The target was a DUF6906 domain-containing protein from Bacillus infantis, or possibly one domain of it. Its binding site combined a strand surface bearing aromatic and aliphatic side chains with neighbouring loops and helices that carried several acidic residues. The binder was a 75-residue minibinder.

Target sequence: MSEEKKKRNKSEFPRWIELTYYDEKTGGILKYTGSAGDPNALFNLFDRLNLRKADVVQIFSNEHLIGEEEKNKLFDWVDKKRREKAEQMKNGKSPSRKQKEALQQANLDPAKHLIVKNLTKELHVINIETQRVAVIPA

Starting binder sequence: QEKKLSDEDQKIIEEVVKQMQAFVAHMRKKKGFKKARLKELIKDLAERNPQRPEFKGIVGEDVKERFQEILKELD

A model of the two together, with the target as the first chain:
């Protein structure tokens, strides 16, 4: 049974995302437009903008307004990913020699990443400076 | 002319209005946020929403009217 079919923002990628949100740093309403090519990119976008559900007025995905129910599910997923990221930062492991090579081949700095999952065909890694997650070939 | 909205159009309008109402309630709780700024934001969105393709025509006008009602109730 594929778990990807049950995730928020399932296999409907890439997505063109348009956001209208309150930004505490500027005290104003900002608009963001851009694409997310996969679920990790979507999470990284929401995390980079420090988005909280209550601060977001409108979300459009591929030009369709995200309704309140889907918005709730999306931010529940974002919150779950944030908690997982915090645990990964605490429990991540330094890359082995082979894993450093895999990081380099993916154009990632081995000195700035921890290994979160070491699977047969892929590595899940987190950047210790940006806290961004990525999945790369093993 | 027609004030009949499809079920889909009415659903869009109600979701947009609900989202704005929730945002207004949230912003009123923030320390230091001024009511005048919230009014300015609502006015801006009331004018920009009807310009979007899915809000053109009567859907956009209804959304704008609903936002103007929210704006008046802030006083």
């Amino acid at each position: 049974m594929s778990e990807e079919k049950k995730k928020r923002n399932k296999s409907e990628f890439p997505r063109w995302i348009e956001l209208t949100y309150y930004d505490e740093k500027t005290g104003g309403i900002l608009k963001y437009t851009g694409s997310a090519g996969d679920p990790n990119a979507l999470f990284n976008l929401f995390d980079r903008l420090n988005l909280r559900k209550a601060d977001v007025v409108q979300i459009f995905s591929n030009e369709h307004l995200i309704g309140e129910e889907e918005k709730n599910k999306l931010f529940d997923w974002v919150d779950k990913k944030r908690r997982e990221k915090a645990e990964q930062m605490k429990n991540g492991k330094s890359p082995s020699r082979k894993q450093k090579e895999a990081l380099q081949q993916a154009n990632l700095d081995p000195a700035k990443h921890l290994i979160v999952k070491n699977l047969t065909k892929e590595l899940h890694v987190i950047n210790i400076e940006t806290q961004r997650v990525a999945v790369i070939p093993a | 002319q027609e004030k009949k909205l499809s079920d889909e159009d009415q659903k869009i309008i109600e979701e947009v209005v609900k989202q704005m109402q929730a945002f207004v309630a949230h912003m009123r709780k923030k320390k230091g946020f001024k009511k005048a700024r919230l009014k300015e934001l609502i006015k801006d969105l009331a004018e920009r929403n009807p310009q979007r393709p899915e809000f053109k025509g009567i859907v956009g006008e209804d959304v704008k009217e609903r936002f103007q009602e929210i704006l008046k109730e802030l006083d």

All structures and effects on binding described here were computed, and none was measured in a laboratory. Each mutant was compared with the working design, the best found up to that point, and its edits were carried forward only where stated.

The first mutant, M27Q in the binder's first helix, was predicted to bind worse. Methionine had packed against target Y22, whereas glutamine only grazed Y22 and D55. Binder K30 and F33 also lost their packing on Y22, suggesting that a polar amide covered this ring poorly.

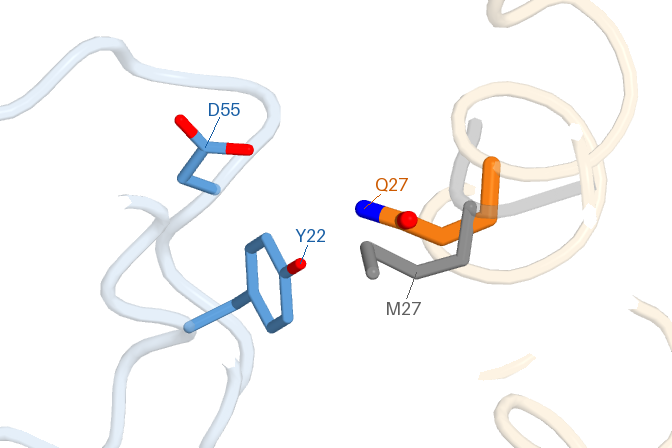
M27Q near target Y22 and D55, with the old side chain in gray, the new one in orange and target residues in blue. The close-ups each come from a single predicted structure, whose polar contacts are dashed; some don't hold up in repeat predictions, and the text doesn't count them.

With E15N, F23A and F33S, predicted binding was far weaker, and no reliable complex emerged. Binder E15 had lain against target G67, F33 against Y22, and F23 across Y22, I29, D55 and V57. Removing the central F23 ring was a plausible cause, although the edits were not separated.

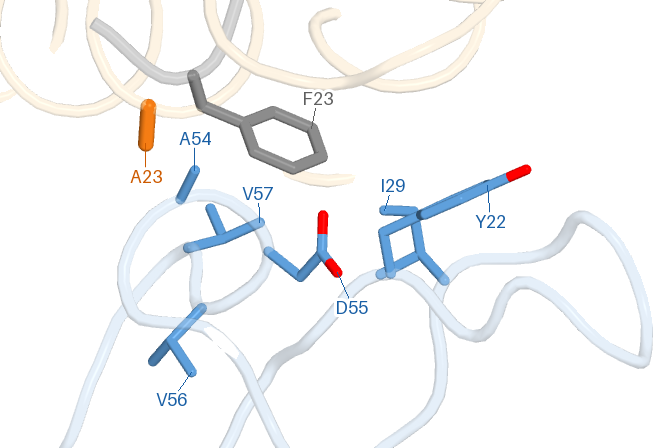
F23A with target Y22, I29, A54, D55, V56 and V57.

Q19T, F23M and R52K together scored far below the working design, again without a dependable binding position. Besides replacing the ring, they altered binder Q19, which had hydrogen-bonded to the target I66 backbone, and binder R52, which had paired with target E18 and rested on F60. Any of these could have mattered.

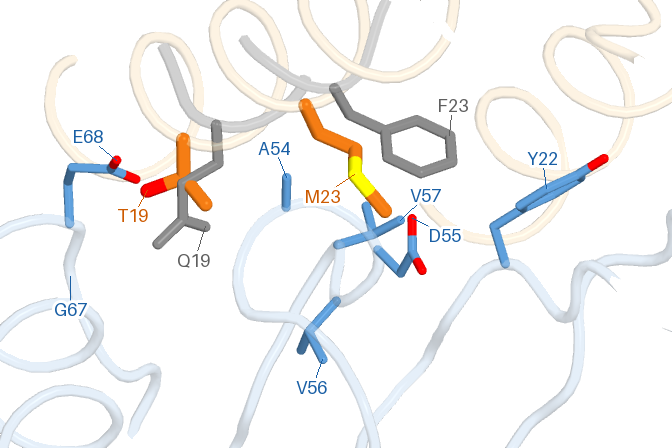
F23M and Q19T with target Y22, A54, D55, V56, V57, G67 and E68.

L45V, in the second helix, improved predicted binding and entered the working design. Leucine had only brushed target V57, while valine packed against I29. Binder L41 gained contact with target Y22 and G28, and binder R48 traded an unfavorable approach to target K31 for a hydrogen bond to the I29 backbone. The shorter side chain may have let the helix settle onto the strands.

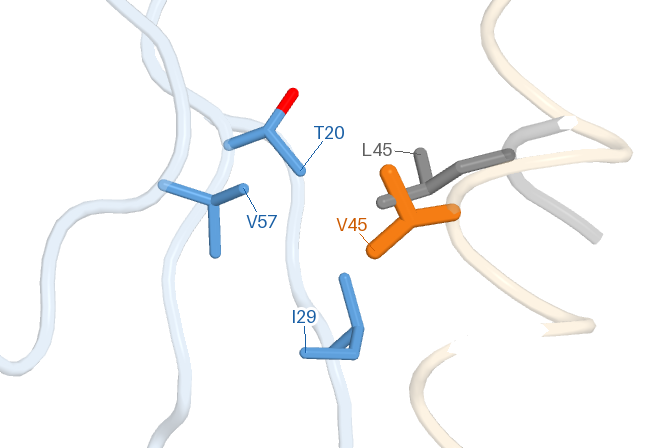
L45V with target T20, I29 and V57.

K4E, K30R and R37K left predicted binding essentially unchanged. Binder position 4 made no lasting target contact, position 30 kept its salt bridges to target E24 and D55, and position 37 kept its hydrogen bond to the target G27 backbone. Lysine and arginine appeared interchangeable at the latter two sites.

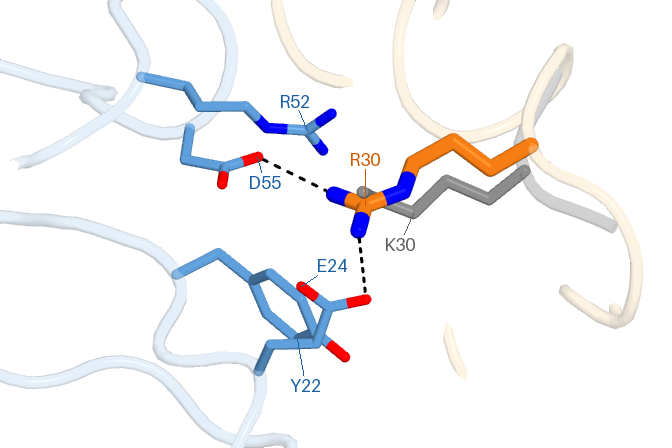
K30R with target Y22, E24, R52 and D55.

E15I, in the first helix, scored about level with the working design. Glutamate had touched target G67 and hydrogen-bonded to the E68 backbone. Isoleucine gave up that bond but packed on both L65 and G67, perhaps an even exchange.

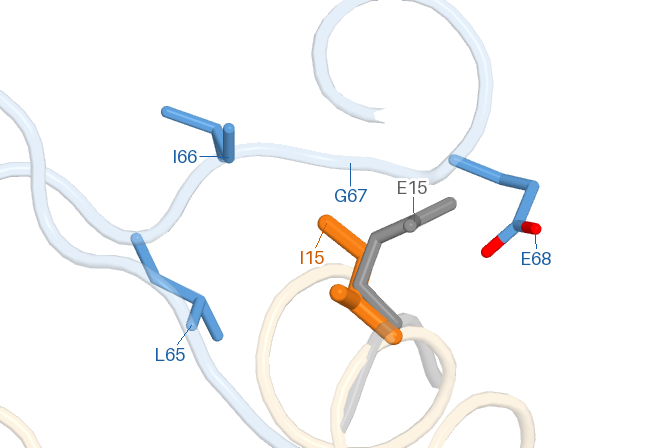
E15I with target L65, I66, G67 and E68.

F33L, in the loop after the first helix, was favored by the calculation and was retained. Phenylalanine had packed against target Y22, yet leucine made no persistent target contact. Elsewhere, binder R48 gained packing on target I29 and binder E54 left target F60. These contacts did not readily explain the gain.

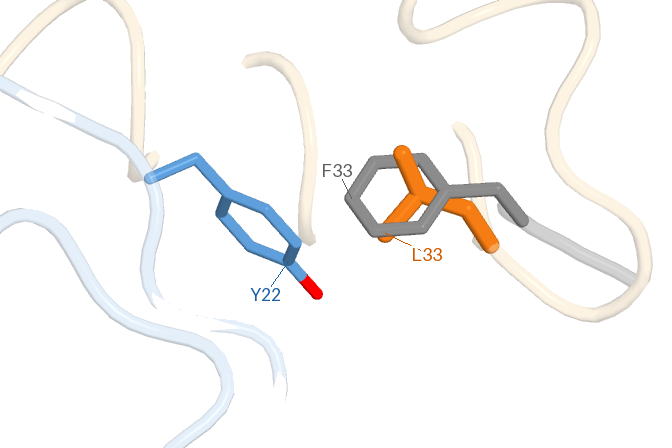
F33L with target Y22.

On this new background, M27Q was predicted to bind far worse. Glutamine exchanged methionine's packing on target Y22 for hydrogen bonds to D55 and the A54 backbone. Meanwhile, binder H26 lost its bond to target D55, and binder K30 lost its contacts with target Y22 and E24. The new polar bonds apparently could not repay those losses.

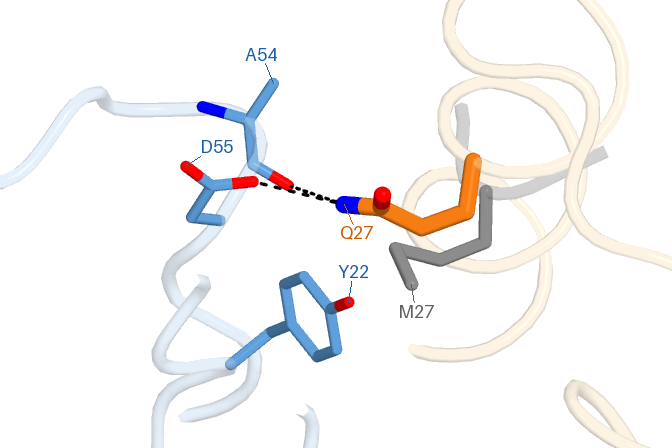
M27Q with target Y22, A54 and D55.

Predicted binding was stronger with I12L, A22I and K30R, and all were kept. In the first helix, L12 packed on target L65, which isoleucine had scarcely reached, and I22 met target E68, where alanine had made no lasting contact. Binder R30 reproduced the lysine's interactions. Added nonpolar contact along the helix was the likelier explanation, though no edit was tested alone.

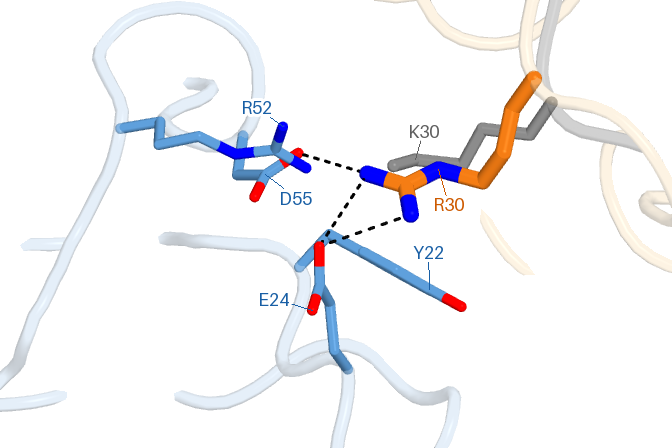
K30R with target Y22, E24, R52 and D55.

R37Q, L41N and K64L greatly reduced predicted binding. In the second helix, Q37 lost arginine's hydrogen bond to the target G27 backbone, and N41 touched only I29, where leucine had also covered Y22 and G28. Binder position 64 had no steady target contact either way, so the second-helix losses were the more probable cause.

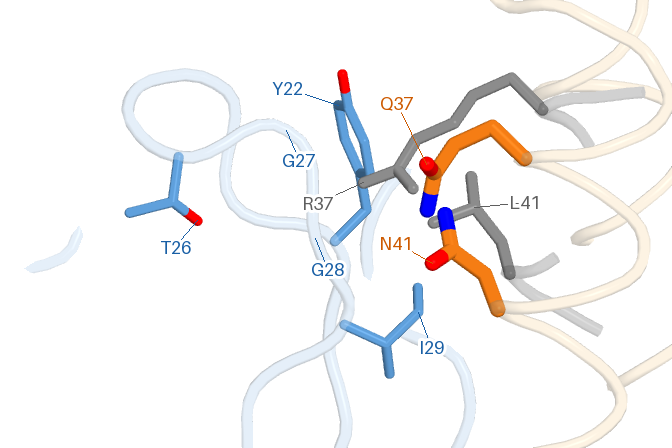
L41N and R37Q with target Y22, T26, G27, G28 and I29.

M20Q, M27Q and L41N were strongly disfavored, and the binder could not be placed with confidence. Binder M20 had only skimmed target V57, but M27 and L41 had both packed on target Y22. Turning all three into amides probably left too little hydrophobic surface facing the strands.

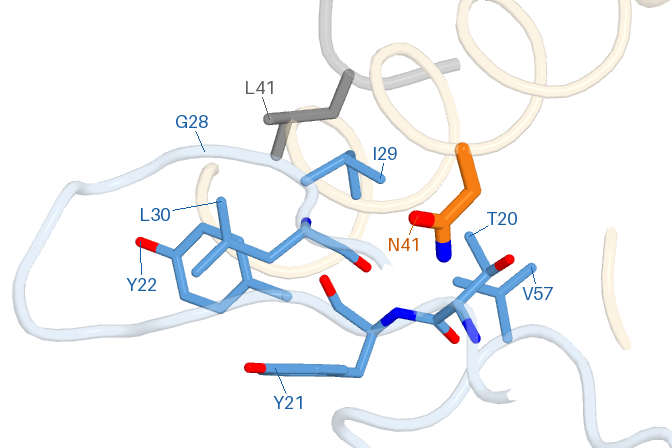
L41N, with the mutant laid onto the earlier design's pose, beside target T20, Y21, Y22, G28, I29, L30 and V57.

The mutant carrying D44Y, G60R and D62E was predicted to bind better and became the working design. Binder Y44 packed on target I29 as aspartate had, but an aromatic ring should suit that aliphatic partner better than a carboxylate. Binder F23 also gained contact with target I29 and V56. The other edits lay in the third helix without steady target contacts, although indirect contributions could not be excluded.

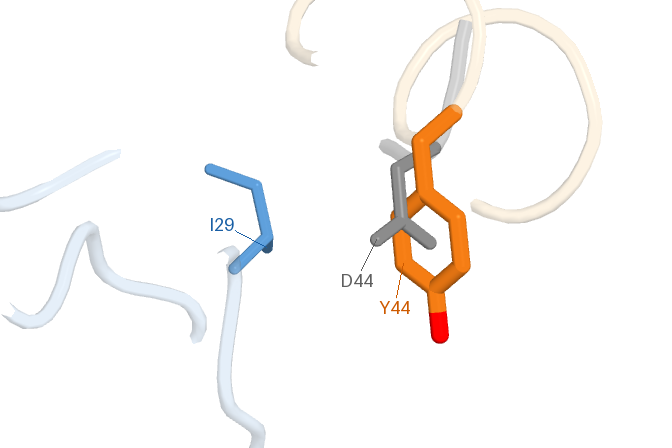
D44Y with target I29.

V16F, L41G and Y44R made predicted binding much weaker. Binder F16 packed on target Q58 and L65, which valine had hardly reached. However, G41 lost leucine's packing on target Y22 and G28 and only grazed I29, while R44 no longer held I29. Uncovering this patch probably outweighed any benefit from the new ring.

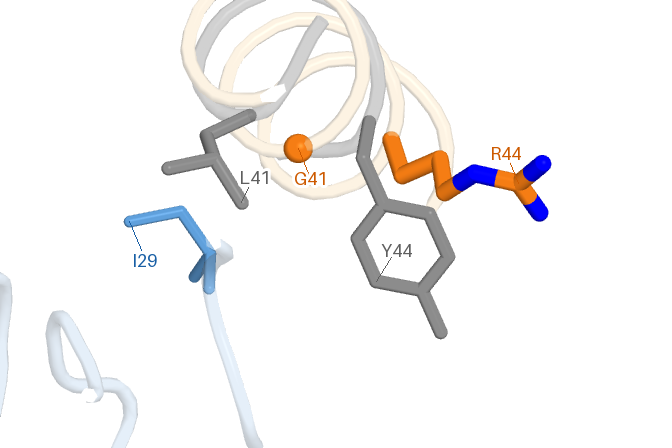
L41G and Y44R near target I29, with the old binder laid onto the new pose.

H26A, in the first helix, left predicted binding about the same. Alanine packed on target A54 just as histidine had. The histidine's earlier hydrogen bond to target D55 was already absent from the working design, so its ring seemed to add little.

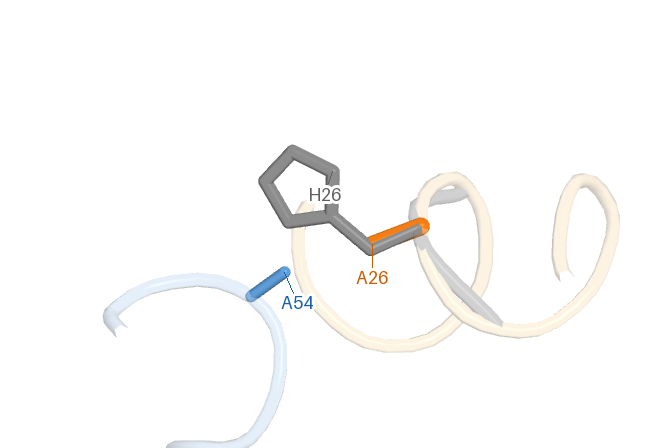
H26A with target A54.

E15S, K18Y and E54Q also scored close to the working design. Binder S15 lost glutamate's contacts with target G67 and the E68 backbone, while Y18 packed on target E68, which lysine had only brushed. Binder Q54 stayed on target F60 and replaced a like-charge approach to E18 with hydrogen bonds to E18 and E63. Gains and losses may have cancelled.

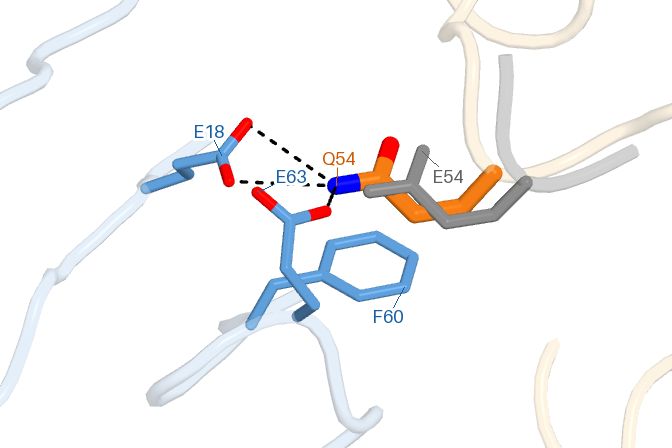
E54Q with target E18, F60 and E63.

Tried on the current working design, M27Q reduced predicted binding. Glutamine again left target Y22 to hydrogen-bond with D55 and the A54 backbone, and binder F23 lost contact with target I29 and V56. Across three backgrounds, methionine's nonpolar packing thus appeared more valuable than anything glutamine offered.

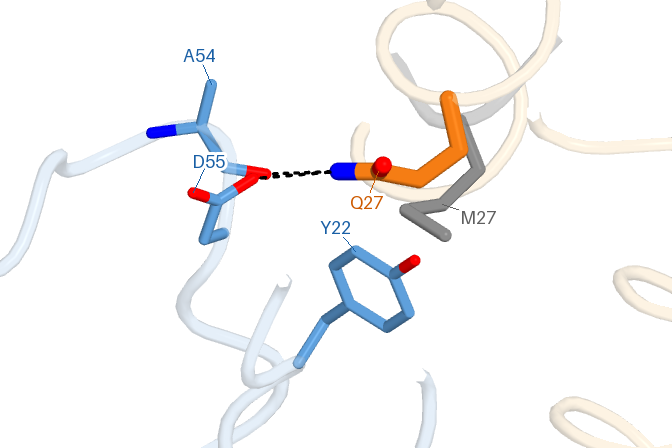
M27Q with target Y22, A54 and D55.

F23Y was predicted to bind worse. Phenylalanine had contacted target Y22, I29, D55, V56 and V57, but tyrosine retained only V57. The added hydroxyl was presumably hard to accommodate in this closely packed, largely nonpolar spot.

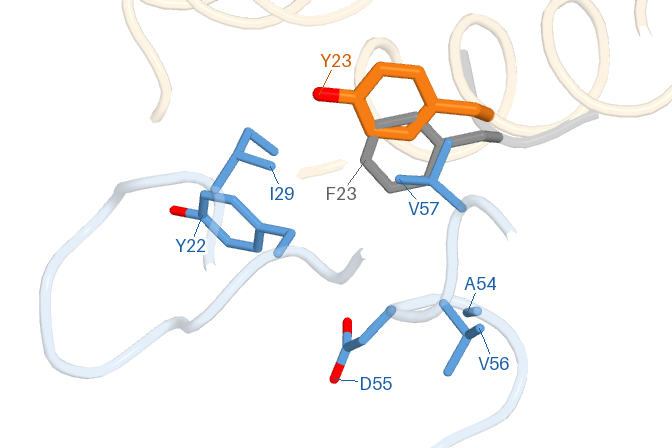
F23Y with target Y22, I29, A54, D55, V56 and V57.

F23Y combined with Y44A and E54T scored far below the working design. Binder Y23 missed target I29 and V56, A44 traded packing on I29 for a backbone hydrogen bond to target K31, and T54 remained on F60. Binder L41 and V45 also lost packing, suggesting that a loosened second helix compounded the cost of F23Y.

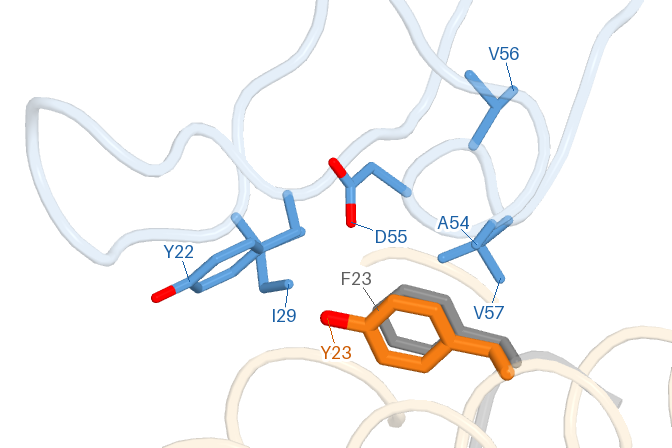
F23Y with target Y22, I29, A54, D55, V56 and V57.

The best design overall carried I12L, A22I, K30R, F33L, D44Y, L45V, G60R and D62E. It was predicted to bind far better than the starting design, with a confidently modelled interface.

Final binder sequence: QEKKLSDEDQKLIEEVVKQMQIFVAHMRKRKGLKKARLKELIKYVAERNPQRPEFKGIVREEVKERFQEILKELD

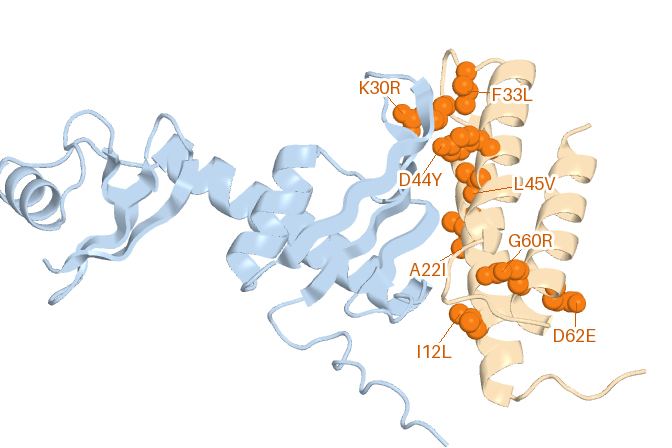
The final complex, with the target in pale blue, the binder in pale orange and side chains that differ from the start as orange spheres.

For this target, the predictions favored hydrophobic cover over Y22, I29 and V57. That called for phenylalanine at binder position 23, methionine at 27, leucine at 41 and a compact valine at 45, probably helped by tyrosine at 44. Aliphatic side chains at binder positions 12 and 22 appeared to extend the interface toward target L65 and E68, and leucine was preferred to phenylalanine at 33.

Around this core, favored designs kept a basic residue at binder position 30 for target E24 and D55, and another at 37 for the G27 backbone. They also retained binder Q19 against the target I66 backbone and binder R52 against E18 and F60, though neither was tested alone. Binder positions 15 and 26 tolerated change. The calculations argued against glutamine at 27 and tyrosine at 23 and, from combined edits only, against small or polar replacements at 23, 41 and 44.